# Recognition of an EfeO-type cupredoxin-like domain by a minibinder

The target was an EfeO-type cupredoxin-like domain-containing protein from Azospirillum.

Target sequence: MSAAASPTLAGDDPSFIIEFNDGTMSPQRLEVPADTRFELRLVNKGRTPAEFESLPLRKEKVLAPESESFMVIKGLDPGEYPFFDDFHPEAPPAVLVAK

Starting minibinder: ENRYYTLRFEIDRRFWVEMTIEVEGDGRMRVYVRFRVRDDSEAARELRRFVRKMERKFRELVSQPAMERYRDEERIRAYLELFRNRVIRFVRAR

Predicted complex (target, then binder):
Amino acid sequence: MSAAASPTLAGDDPSFIIEFNDGTMSPQRLEVPADTRFELRLVNKGRTPAEFESLPLRKEKVLAPESESFMVIKGLDPGEYPFFDDFHPEAPPAVLVAK
Amino acid sequence: ENRYYTLRFEIDRRFWVEMTIEVEGDGRMRVYVRFRVRDDSEAARELRRFVRKMERKFRELVSQPAMERYRDEERIRAYLELFRNRVIRFVRAR
Repeated sequence: MSAAASPTLAGDDPSFIIEFNDGTMSPQRLEVPADTRFELRLVNKGRTPAEFESLPLRKEKVLAPESESFMVIKGLDPGEYPFFDDFHPEAPPAVLVAK
Repeated sequence: ENRYYTLRFEIDRRFWVEMTIEVEGDGRMRVYVRFRVRDDSEAARELRRFVRKMERKFRELVSQPAMERYRDEERIRAYLELFRNRVIRFVRAR
């Protein structure tokens, strides 16, 4: 068994991706484990700025065009945590679902 | 040599808002927002808070190293228009 498996860059936390693309967010409904620390990767594939903003999480992150970033979320109580892109208010808001 | 790009617009003939993006000779960008409001109504206070919020978001945007490659005039004017459109949408939604 000589294949070298590198550790994940986020340590051992589960990691989830949200993509932004000039006024769209994908997925619109992202399930994450409740009561568990996780990494959230934010990828802006668009040519305009984007933002992850969630009022119930009290988190926001501005994303330059064609860039990515991440944040670590401490364990969430089960529930729904809407988020939106304030640079593109026409975009339907999305939701992070802890369960 | 620093370059300055400015967009000014009026809201309801009672407010005007101006955003300037400065591009420094080394490519760094800075954001300045001014506005004048002649009343102290609740609507004026809400608009002021919203404009300050957007100013902070644009400052965070332009401070990112990735933005150094998006400093041509066409891109910068698009950012100014994005700011204006977002403010106008806020006003129309209230």

The target's site spanned strands and loops, with an acidic cluster (Glu51, Glu53, Glu60, Asp86) beside a nonpolar patch (Pro49, Val62, Ala64, Pro65, Phe87). All structures and binding outcomes here were computed, not measured. Each variant carried mutations in the incumbent, the best binder up to that point.

## The first helix and its neighbors

Predicted binding with glutamate in place of Lys57 and isoleucine in place of both Leu61 and Arg75 was far worse than the starting design's. No reliable complex emerged. Lys57 had formed salt bridges across the target's acidic cluster, where glutamate would probably be repelled.

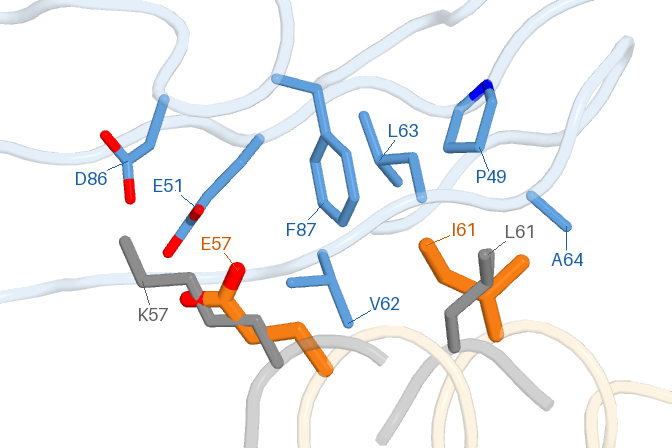
Glutamate for Lys57 and isoleucine for Leu61 near target Glu51, Val62 and Asp86, with old side chains gray, new ones orange and target residues blue. The close-ups each come from a single predicted structure, whose polar contacts are dashed; only those that persist from model to model count as bonds in the text.

Asparagine in place of Met54, with methionine in place of Glu60, was predicted to be unfavorable. Binder Glu60, although close to the like-charged target Glu60, had hydrogen-bonded to the backbone of target Val62. Methionine kept only the packing there, and Asn54 made no lasting contact.

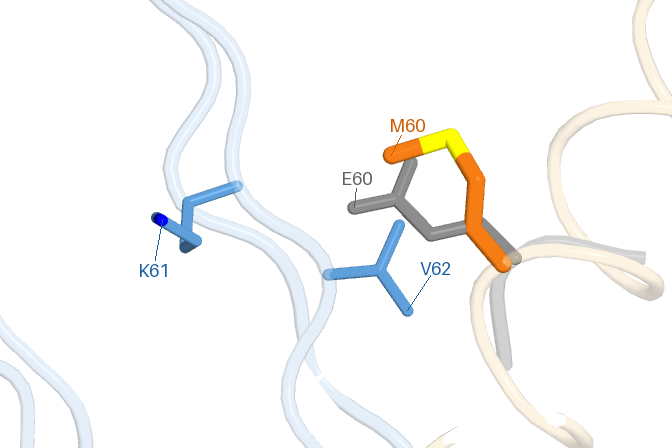
Methionine for binder Glu60, beside target Lys61 and Val62.

Leucine in place of Phe58 and arginine in place of Glu60 made the binder less sticky in the model. Leucine still touched target Phe87, and arginine paired with target Glu60. The new salt bridge may not have repaid the lost contacts with target Val62.

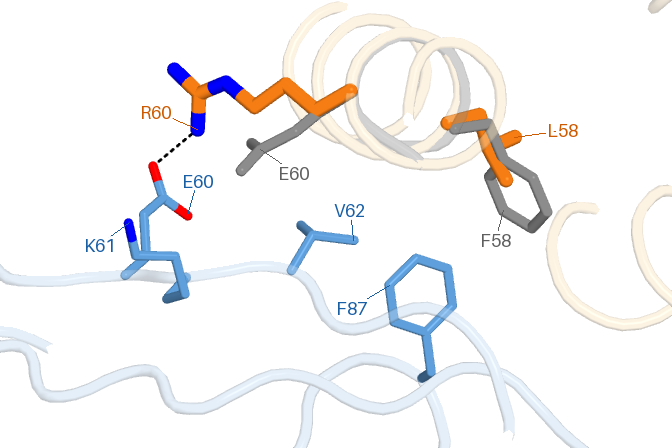
Leucine for Phe58 and arginine for binder Glu60, near target Glu60, Val62 and Phe87.

With tryptophan in place of Lys57 and histidine in place of Glu60, computed binding fell far below the incumbent's. The binder could not be placed with confidence; a bulky, neutral ring presumably suited the target's acids poorly.

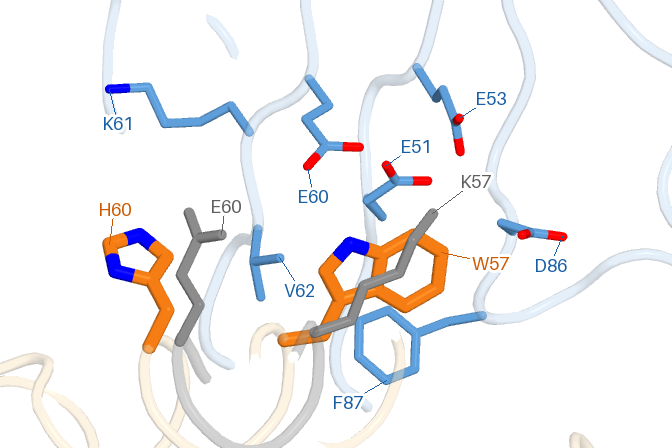
Tryptophan for Lys57 and histidine for binder Glu60, near target Glu51, Glu53 and Val62.

For serine in place of Glu60 and asparagine in place of Gln64, the prediction was strongly unfavorable. The original residues had hydrogen-bonded to the target backbone, both at Val62 and Gln64 also at Ala64. Their replacements only grazed that surface, suggesting that reach mattered.

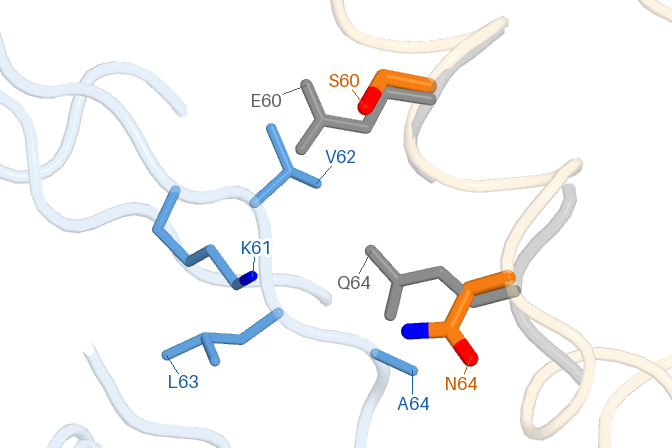
Serine for binder Glu60 and asparagine for Gln64, along target Val62 to Ala64.

Isoleucine in place of Glu60 and arginine in place of Leu61 left the modeled binder far less sticky. No dependable arrangement was found. Leu61 had rested against target Pro49, Val62 and Ala64, probably a poor setting for a charge.

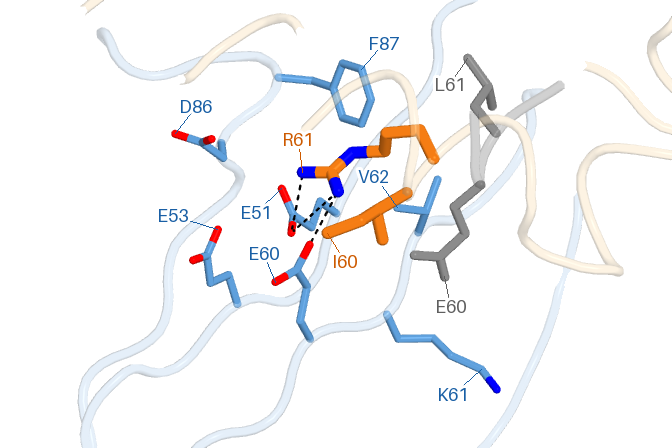
Isoleucine for binder Glu60 and arginine for Leu61, near target Glu51, Val62 and Phe87.

Expected binding with glutamine in place of Leu61, phenylalanine in place of Met67 and histidine in place of Arg75 was much weaker than the incumbent's. Glutamine kept leucine's neighbors, phenylalanine added target Pro65, and position 75 still only brushed target Arg47. Possible costs were an amide against nonpolar surface and the loss of binder Glu60's hydrogen bond.

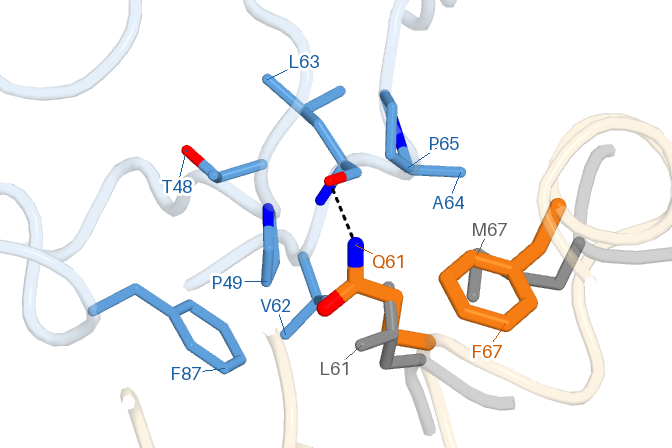
Glutamine for Leu61 and phenylalanine for Met67, near target Pro49, Ala64 and Pro65.

## The target loop from Asp86 to Glu90

Alanine in place of Lys53, arginine in place of Lys57 and lysine in place of Arg89 were together computed to be highly unfavorable. Both original lysines had paired with target Asp86, while Arg89 lay against target Pro89 and Glu90. Without a credible complex, the cause remained unclear.

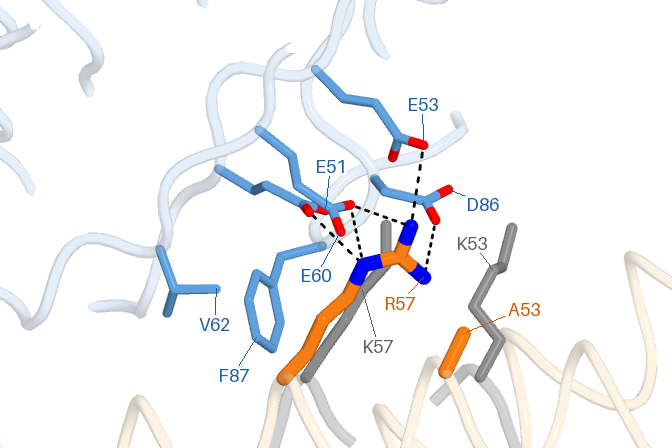
Alanine for Lys53 and arginine for Lys57, near target Glu51, Glu53 and Asp86.

Glutamate in place of Asp26 and tyrosine in place of Arg89 rendered the binder stickier in the prediction. Position 26 made no steady contact with either side chain. Tyrosine lay against target Pro89, and aromatic rings often stack well on proline, though its effect was not isolated. This variant became the incumbent.

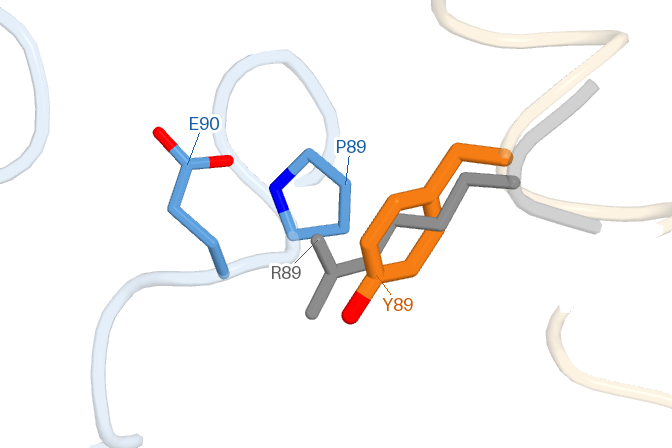
Tyrosine for Arg89, beside target Pro89 and Glu90.

## The target's exposed backbone and acidic cluster

With leucine in place of Phe58 and proline in place of Gln64, modeled binding was far poorer than the incumbent's. Position 58 lost target Phe87, and proline could not replace glutamine's hydrogen bonds to the target backbone. Binder Met67 and Tyr70 also lost contacts, suggesting a wider shift.

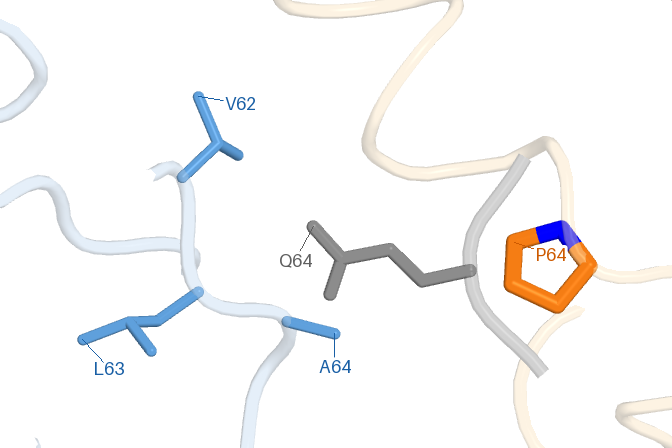
Proline for Gln64, beside target Val62, Leu63 and Ala64.

Arginine in place of Lys53, with glutamine in place of Arg94, was predicted to be neutral. Position 53 lost its salt bridge to target Asp86, which therefore seemed dispensable, and position 94 had no stable contact before or after. Neither mutation was kept.

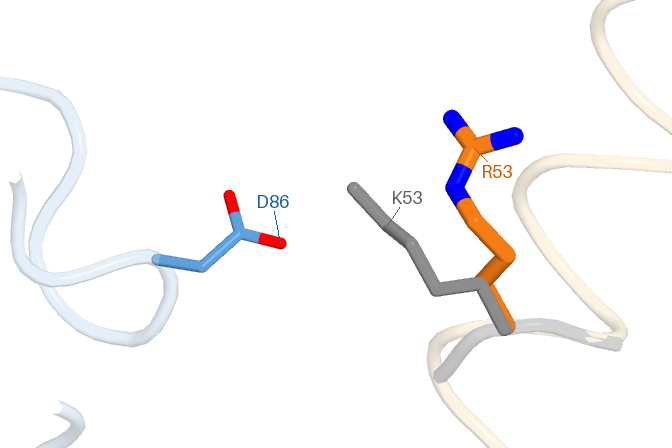
Arginine for Lys53, near target Asp86.

Tyrosine in place of Arg56 and leucine in place of Lys57 lowered the binder's predicted stickiness. Tyrosine merely skimmed target Glu60, which Arg56 had bridged. Leucine touched target Glu51 and Phe87 but gave up lysine's salt bridges. A new bridge from binder Lys53 to target Glu53 apparently did not compensate.

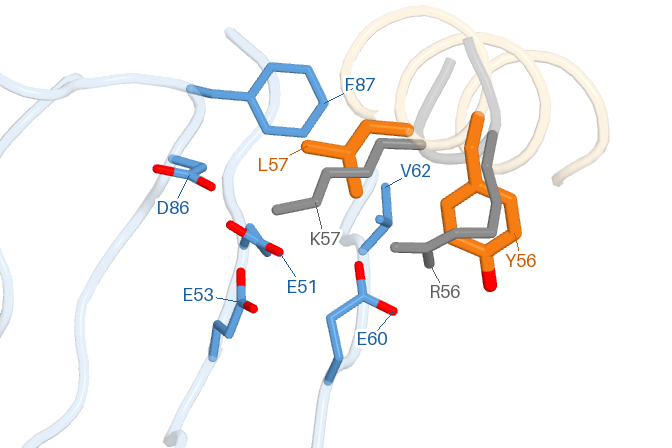
Tyrosine for Arg56 and leucine for Lys57, near target Glu51, Glu60 and Phe87.

## The rim at target Arg47, Pro65 and Glu66

Computed binding with phenylalanine in place of Tyr70 and glutamate in place of Ala78 was better than the incumbent's. Phenylalanine stayed on target Pro65 and traded a hydrogen bond to target Glu66 for packing. Glutamate formed a new salt bridge to target Arg47, which binder Arg75 now also engaged. Both mutations were carried forward.

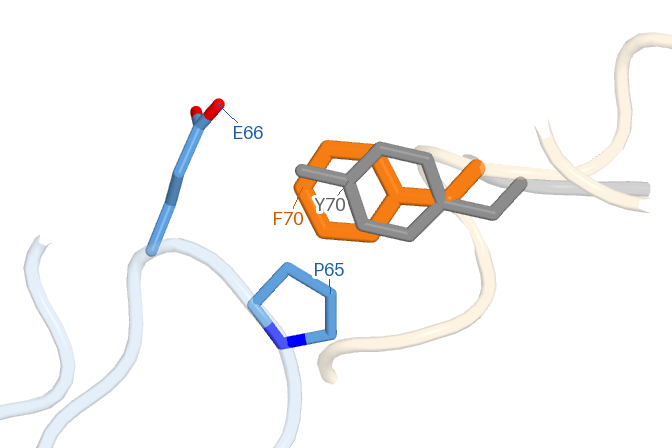
Phenylalanine for Tyr70, beside target Pro65 and Glu66.

For tyrosine back in place of Phe70, with leucine in place of Tyr79, the prediction was neutral. The hydrogen bond to target Glu66 returned, while position 79 kept target Pro49 but lost Pro65. This hinted that either ring served at position 70, although the two mutations could have offset each other. The incumbent stayed.

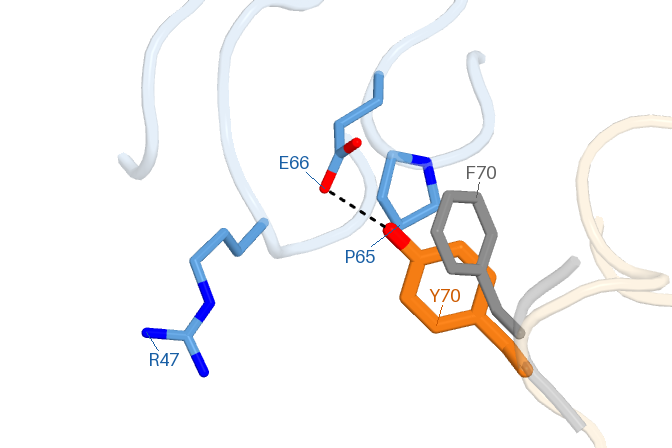
Tyrosine for Phe70, near target Arg47, Pro65 and Glu66.

## The helices facing target Asp86 and Phe87

Aspartate in place of Glu1, leucine in place of Phe50 and arginine in place of Lys53 made the modeled binder stickier. Positions 1 and 50 made no persistent target contact, and arginine bridged target Asp86 as lysine had. Packing on that aspartate passed from binder Arg86 to Lys57, but the contacts did not clearly explain the gain. All three mutations were kept.

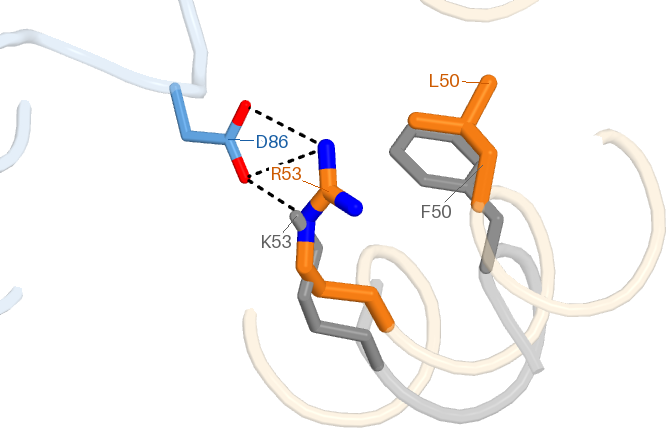
Arginine for Lys53 and leucine for Phe50, with target Asp86.

With arginine in place of Lys57, isoleucine in place of Phe58 and glutamine in place of Arg86, predicted binding was far worse than the incumbent's. Arginine retained lysine's salt bridges but lost target Phe87, which isoleucine still touched. Glutamine kept a hydrogen bond to the backbone of target Asp86 but not the salt bridge. Lost charge and altered packing may both have contributed.

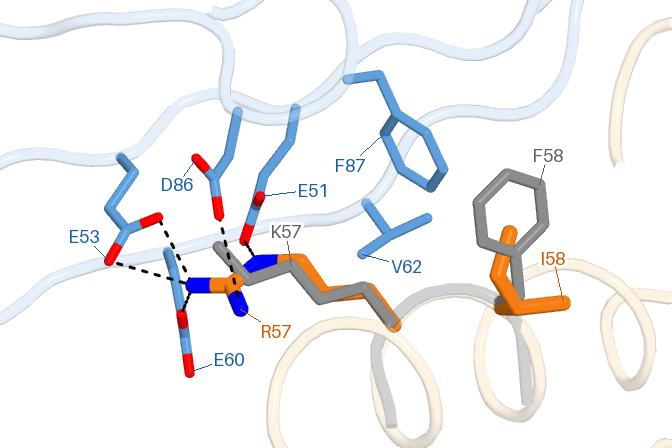
Arginine for Lys57 and isoleucine for Phe58, near target Glu51, Asp86 and Phe87.

## The whole interface

The best design carried Asp1, Glu26, Leu50, Arg53, Phe70, Glu78 and Tyr89, and was predicted to bind far better than the start.

Final sequence: DNRYYTLRFEIDRRFWVEMTIEVEGEGRMRVYVRFRVRDDSEAARELRRLVRRMERKFRELVSQPAMERFRDEERIREYLELFRNRVIYFVRAR

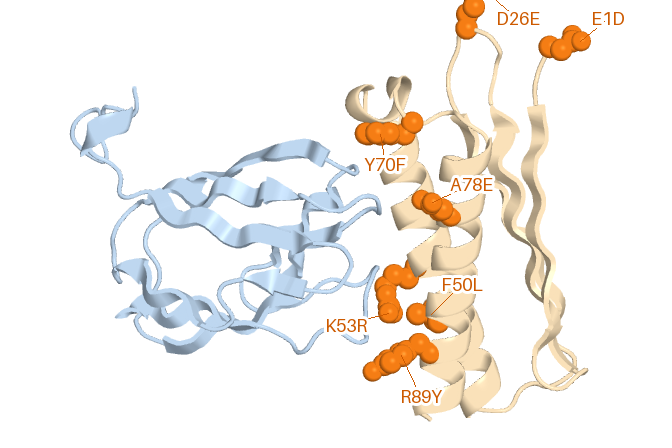
The final complex, with the target pale blue, the binder pale orange and side chains that differ from the start as orange spheres.

Because mutations always came in groups, preferences at single positions remained inferences. The predictions favored positive binder residues facing the target's acidic cluster, above all Lys57, supported by Arg56 and Arg86. They favored binder Phe58 and Leu61 on the nonpolar patch, and long polar side chains, Glu60 and Gln64, beside the target's exposed backbone. At the rim, they favored aromatic rings at binder positions 70 and 89 against target prolines, and an acid at 78 opposite target Arg47.

The changes to avoid, by these predictions, were replacing binder Lys57, even with arginine, making position 58 aliphatic, putting polar or beta-branched residues at 61, shortening Gln64 or exchanging it for proline, and replacing binder Glu60 merely because it sat near a like charge.